User: The target is a PIN domain-containing protein from Gammaproteobacteria.

Target sequence: MIHFDTNALIALPHWARAGHPLVKRVVQGEAAAVCAAVWYEYLLGPLADGESELAHAFLSGRVEPMLEEDAVLGAELFNAAGRRRTLRTDALIAAAAIRAGADFVTLNVTDFQPFVVHGLRLVPASLA

Starting minibinder sequence: MDEIVDRLIKKYGEKKALIIVVIQTLRMNPSPDNNEAARQLADYYSAGDAEGGIKLVKEVFEASPDILARVQ

This is the structural model for those sequences.
């Protein structure tokens, strides 16, 4: 299972053209998903015609709901990382990825690094 | 068929993107034939063979008008 951050979804058309290793994993049958918070951020756009349809198809429609347990863990992650306002949404996204037991893909590794000690599995986006 | 596929390539941005869309559409509508077509398309994509992948996409659309309808 791979969970994508918003900026990784934005990179998807480029990664698809390039044959990015993470796109190849999904194409070969590994499940890809996002949490609803990521999908919301992605849809804020602007998006080119066909872009959201590509992303939705790539995920096989796996836009996972936010759950109460994501709020609980997300708050714990946020507080443990020093309560920085820029991490509010990232902590919630990380909580969803941890619950899914997913490899997590982001172009903003620095912001998610504090969550690794709490069970977030970061995958380098540069594995091309 | 060529005109339809050309429009879809433009819609999704390029050939490899359309190949991905078709793979995942086949997987969302599983059957022995669809699963095998998805596997073969996945091999074309992973090998970097966009032309072979598009040729197979055309064959899939000709054999399965329901798959074509879902990607349009």
């Amino acid at each position: 299972m791979i969970h994508f951050d918003t900026n990784a979804l934005i990179a998807l058309p480029h990664w698809a053209r390039a044959g990015h290793p993470l796109v190849k994993r999904v194409v070969q049958g590994e499940a890809a998903a996002v949490c609803a918070a990521v999908w919301y951020e992605y849809l804020l756009g602007p998006l080119a015609d066909g872009e959201s349809e590509l992303a939705h198809a790539f995920l096989s429609g796996r836009v996972e709901p936010m759950l109460e347990e994501d709020a609980v863990l997300g708050a714990e992650l946020f507080n443990a990382a020093g309560r920085r306002r820029t991490l509010r949404t990232d902590a919630l996204i990380a909580a969803a990825a941890i619950r899914a037991g997913a490899d997590f893909v982001t172009l903003n590794v620095t912001d998610f690094q504090p969550f690794v000690v709490h069970g977030l599995r970061l995958v380098p986006a540069s594995l091309a | 068929m060529d005109e339809i596929v050309d429009r879809l390539i433009k819609k999704y941005g390029e050939k490899k993107a359309l190949i991905i869309v078709v793979i995942q559409t086949l997987r969302m509508n599983p059957s022995p034939d669809n699963n095998e077509a998805a596997r073969q398309l996945a091999d074309y994509y992973s090998a970097g063979d966009a032309e072979g992948g598009i040729k197979l996409v055309k064959e899939v659309f000709e054999a399965s008008p329901d798959i074509l309808a879902r990607v349009q």

All structures and binding outcomes here are computed predictions, not measurements.

How does predicted affinity change with M28->Y in the binder?

Expert: Predicted affinity falls sharply. M28, on binder helix 2, rests against target S60, whereas the tyrosine variant has no reliable pose. The rigid ring may be too bulky there.

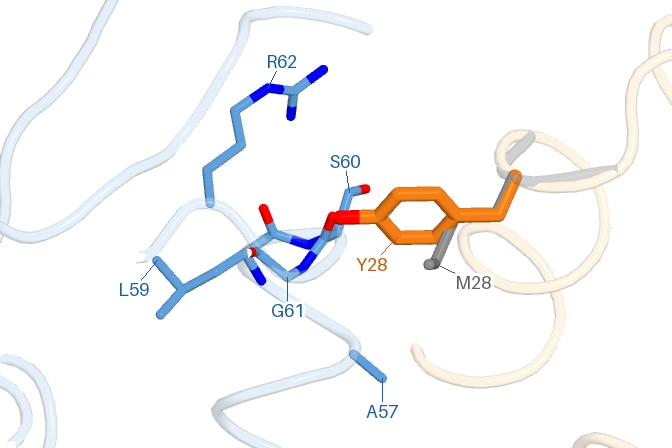
M28->Y overlaid on the earlier pose near target A57, S60 and G61, with the old side chain gray, the new one orange and target residues blue. Only one of the repeated predictions is pictured each time, with dashes for its possible hydrogen bonds; the text goes by what most predictions agree on, which may be fewer bonds.

User: Is D43->L enhancing, neutral or detrimental?

Expert: Strongly detrimental, as modelled. D43, on binder helix 3, only grazes target Q28, yet leucine leaves the binder without a dependable placement. So slight a contact does not explain the loss.

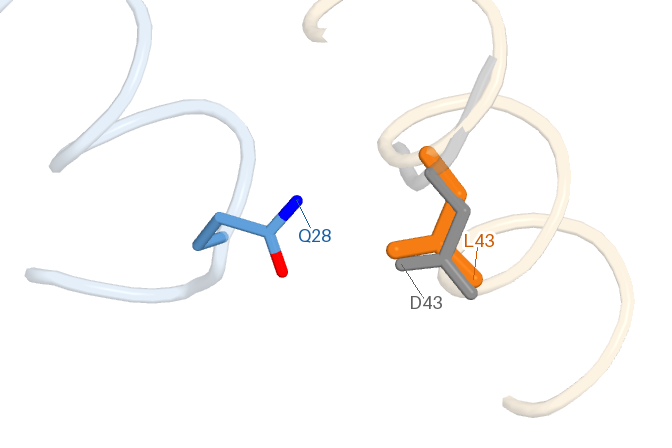
D43->L overlaid on the earlier pose beside target Q28.

User: What does I20->M do to target engagement?

Expert: Engagement is predicted to be much weaker. I20, on binder helix 2, nestles against target A16, V27 and F58. Methionine trades A16 for target L54, while binder A17 loses L54 and binder S46 loses its backbone hydrogen bond to target K24. The longer chain seems to unsettle its neighbours.

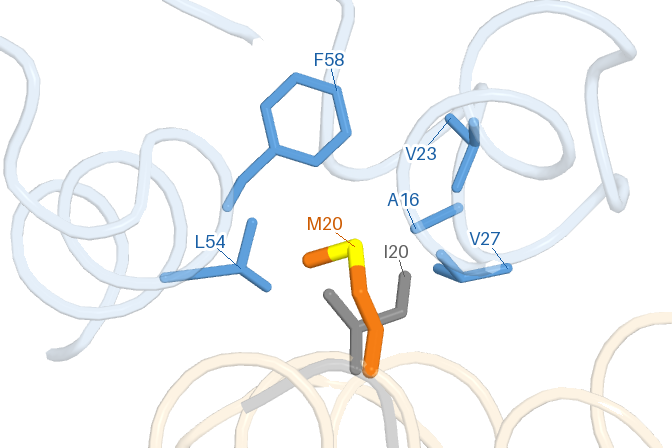
I20->M among target A16, V27, L54 and F58.

User: Is binding stronger or weaker with I20->R?

Expert: Far weaker in the prediction, with no convincing pose. Arginine brings a charge to the nonpolar patch of target A16, V27 and F58, where burying it is probably costly.

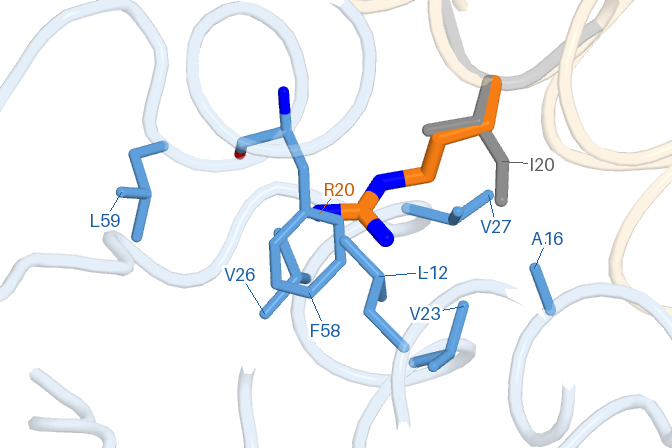
I20->R overlaid on the earlier pose near target A16, V27 and F58.

User: What happens to predicted affinity with S46->W?

Expert: Predicted affinity drops steeply. S46, on binder helix 3, hydrogen-bonds to target Q28 and, through its backbone, to K24. With tryptophan no trustworthy complex emerges, suggesting that the large ring does not fit.

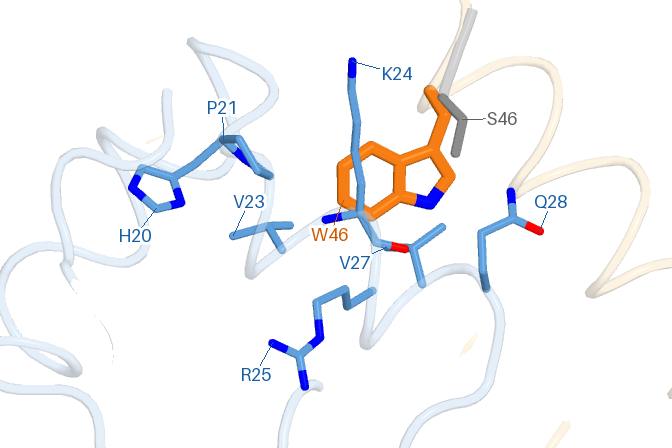
S46->W overlaid on the earlier pose near target K24, V27 and Q28.

User: How would you classify R27->M?

Expert: Highly detrimental to predicted affinity. R27, on binder helix 2, hydrogen-bonds to the backbone of target V26 and V27. Methionine's side chain cannot donate such bonds, which may be why the variant cannot be placed with confidence.

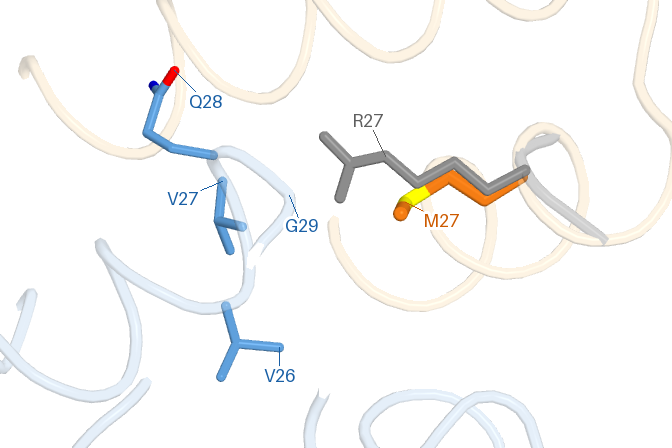
R27->M overlaid on the earlier pose near target V26 and V27.

User: Predict the consequence of Q24->Y for engagement.

Expert: Much weaker engagement is expected. Q24, on binder helix 2, lies against target A57 and F58 and hydrogen-bonds to S60 and the F58 backbone. The variant has no reliable pose, and tyrosine probably cannot reproduce the amide's bonding geometry in that space.

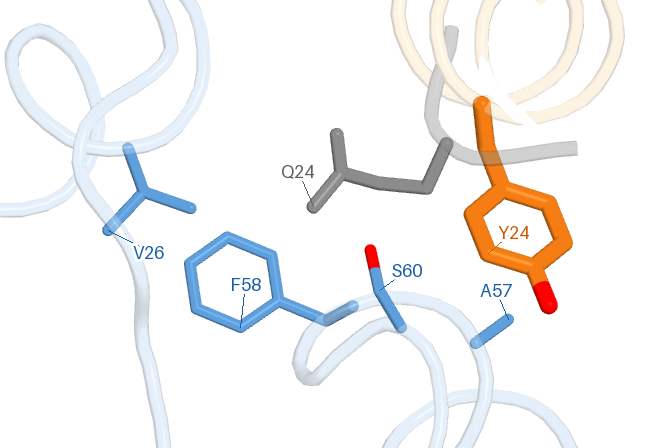
Q24->Y beside target A57, F58 and S60.

User: Stronger or weaker for I20->L?

Expert: Weaker, by prediction. Leucine keeps target V27 and F58 but loses A16, and binder S46 loses its backbone bond to target K24. Since even an isomer falls short, this patch appears to select for isoleucine's shape as well as its hydrophobicity.

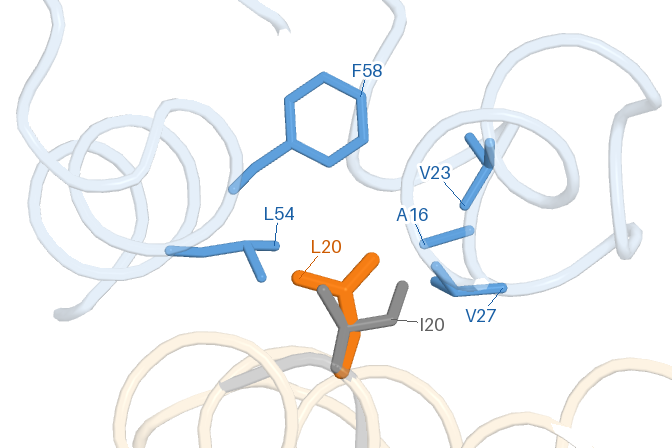
I20->L among target A16, V27 and F58.

User: Describe the change in predicted affinity from D43->H.

Expert: Predicted affinity falls a long way, and no dependable pose remains. As with leucine, removing the negative charge might matter, but the aspartate's faint contact with target Q28 offers no clear reason.

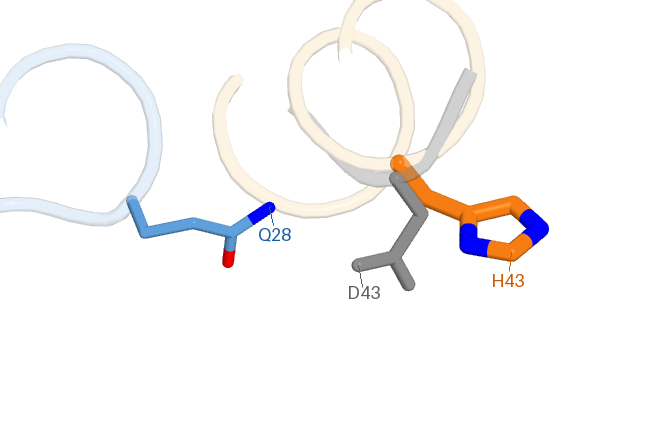
D43->H overlaid on the earlier pose beside target Q28.

User: Does I23->Q count as enhancing, neutral or detrimental?

Expert: Neutral, as computed. I23, on binder helix 2, just brushes target V27, while glutamine packs against it and bonds to its backbone. Binder R27 swaps its backbone bond from target V27 to G29, which it also lies against, and binder I20 gains target V23. The rearrangement brings no clear benefit, so the starting design remains the running best.

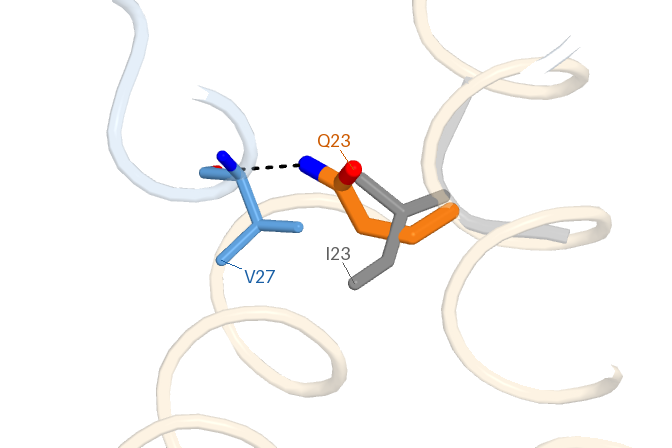
I23->Q beside target V27.

User: What should D33->E mean for engagement?

Expert: Stronger engagement is predicted. Neither residue at this site on binder helix 3 keeps a steady contact with the target. Binder I23 now packs against target V27, but the contacts do not show how the mutation helps. D33->E is carried into the running best.

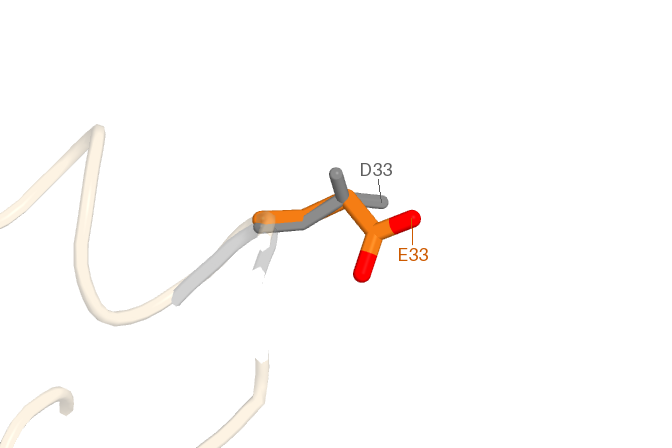
D33->E, with no target residue close enough to draw.

User: Does the D43->F variant bind more strongly or more weakly?

Expert: Much more weakly, according to the prediction. The light touch on target Q28 gives way to an uncertain pose. Leucine, histidine and phenylalanine all fare badly, so aspartate may have a role that its direct contacts do not reveal.

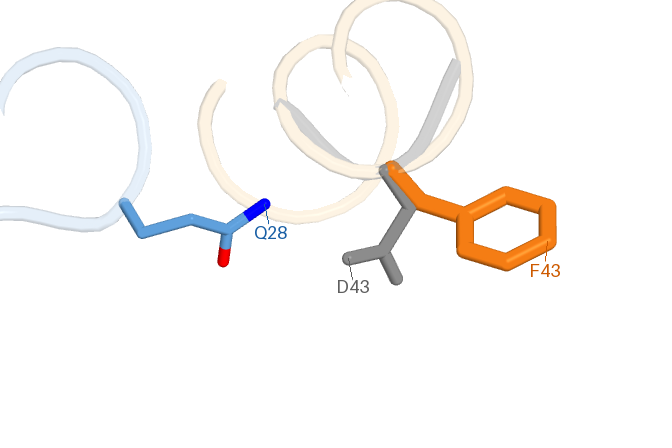
D43->F overlaid on the earlier pose beside target Q28.

User: How does predicted affinity respond to Y12->V?

Expert: Predicted affinity holds steady. Y12, on binder helix 1, leans on target E53 and L54, whereas valine makes no lasting contact. That packing apparently contributes little. The running best keeps Y12.

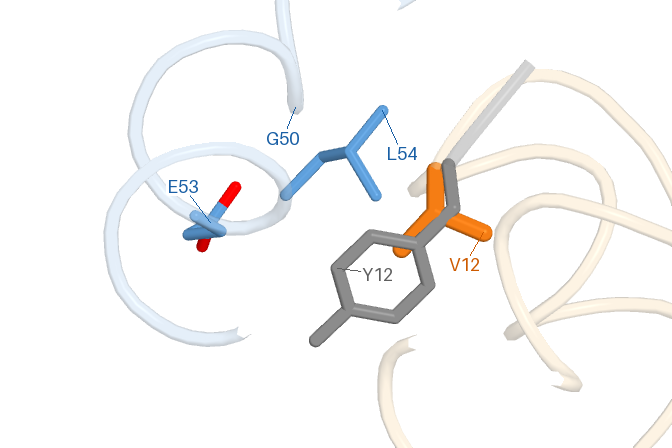
Y12->V near target G50, E53 and L54.

User: Classify the effect of R27->L.

Expert: Severely detrimental in the model, with no credible pose. Like methionine, leucine has no side-chain donor for the backbone of target V26 and V27, which supports the idea that those hydrogen bonds anchor the binder.

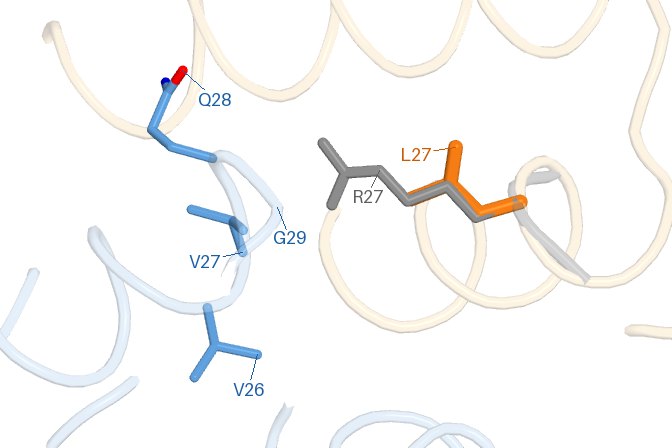
R27->L overlaid on the earlier pose near target V26 and V27.

User: What is the likely consequence of S46->L for engagement?

Expert: Predicted engagement is stronger. Serine's hydrogen bonds to target K24 and Q28 give way to leucine packing against K24, V27 and Q28. Elsewhere, binder A42 loses its backbone bond to target Q28, and binder I23 and Y45 lose their packing on target V27 and K24 respectively.

Covering the valine and the nonpolar stems of lysine and glutamine plausibly outweighs those losses, without tryptophan's bulk. S46->L joins D33->E in the running best.

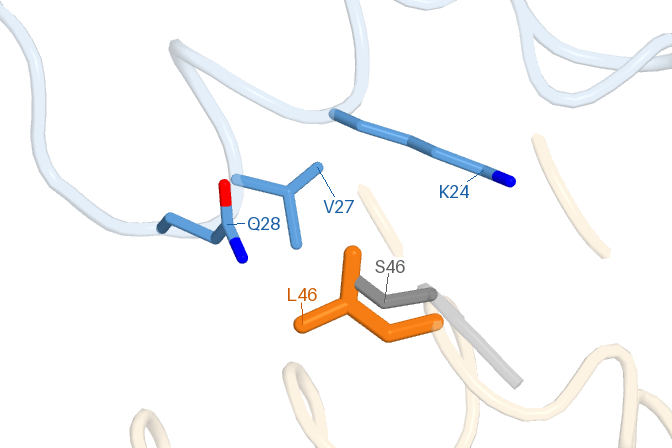
S46->L beside target K24, V27 and Q28.

User: Which word suits binding with A42->H, stronger or weaker?

Expert: Weaker, by a wide predicted margin. A42, on binder helix 3, sits against target V27, and the histidine variant lacks a reliable placement. There is probably room for a methyl group but not a ring.

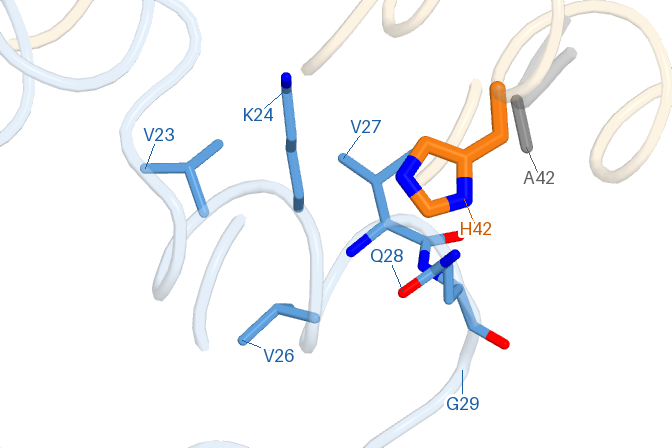
A42->H overlaid on the earlier pose near target K24, V27 and Q28.

User: What change in predicted affinity follows M28->G?

Expert: Predicted affinity stays about level. Glycine gives up the contact with target S60 at little apparent cost, so tyrosine's penalty more likely comes from its ring than from losing methionine. The running best keeps M28.

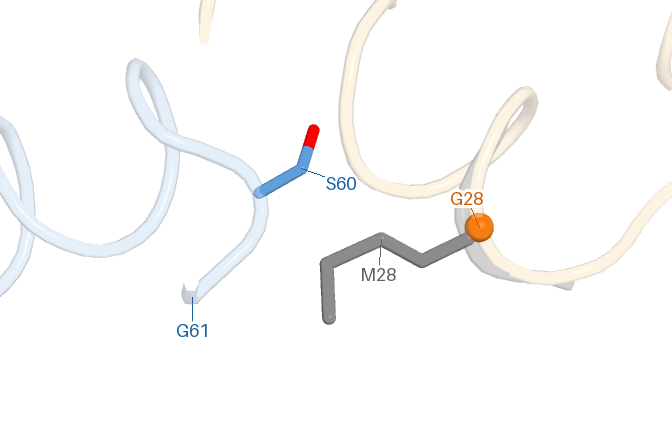
M28->G beside target S60 and G61.

User: Enhancing, neutral or detrimental for L46->A?

Expert: Detrimental to predicted affinity. Leucine covers target K24, V27 and Q28, while alanine merely skims K24 and Q28. Binder I20 gains packing on target F58, and binder Y45 on target K24, but this apparently cannot make up for the shorter side chain. L46 stays.

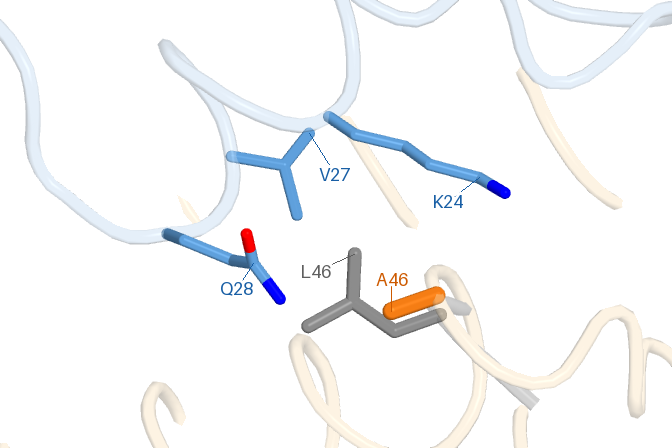
L46->A beside target K24, V27 and Q28.

User: Predict engagement for R27->M, now alongside E33 and L46.

Expert: Much weaker engagement is again expected. Methionine cannot replace arginine's bonds to the backbone of target V26 and V27, and the pose is uncertain. The carried mutations do not appear to relieve that dependence.

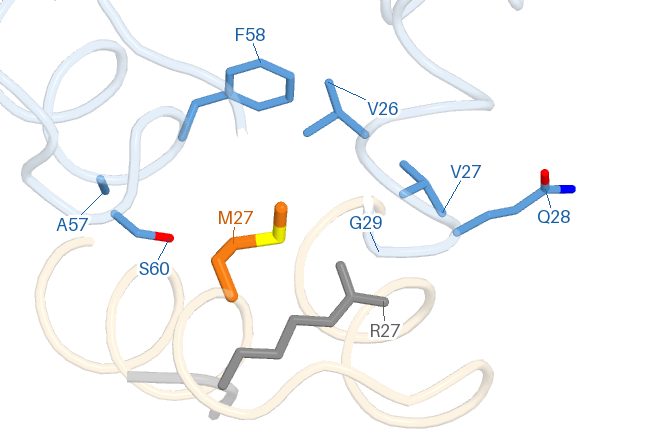
R27->M near target V26, V27, Q28 and G29.

User: Which design is best overall?

Expert: The one carrying D33->E and S46->L, which has a confidently modelled interface and far better predicted binding than the start.

Final sequence: MDEIVDRLIKKYGEKKALIIVVIQTLRMNPSPENNEAARQLADYYLAGDAEGGIKLVKEVFEASPDILARVQ

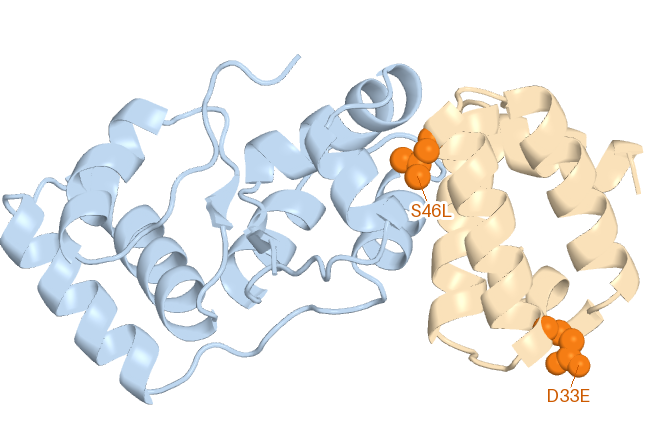
The whole final complex, with the target pale blue, the binder pale orange and the side chains from D33->E and S46->L as orange spheres.

User: What does this target want from a binder?

Expert: The predictions favor binder helices 2 and 3 fitting closely around target V27 and reaching across to A57, F58 and S60. On helix 2 they favor isoleucine at 20 for the nonpolar patch, plus Q24 and R27 for hydrogen bonds to the target's backbone. On helix 3 they favor a small residue at 42 and a medium-sized hydrophobic one, leucine, at 46. They also favor binder E33 and D43, for reasons the contacts leave open. Binder K16 and Y45 bond to the target's backbone too, but no variant tests them.

The predictions disfavor the ring side chains tried at binder positions 24, 28, 42, 43 and 46, along with leucine at 43, nonpolar replacements for R27, and a charge or altered shape at 20. Binder positions 12, 23 and 28 tolerate valine, glutamine and glycine respectively, so gaining or losing a contact does not by itself change predicted binding.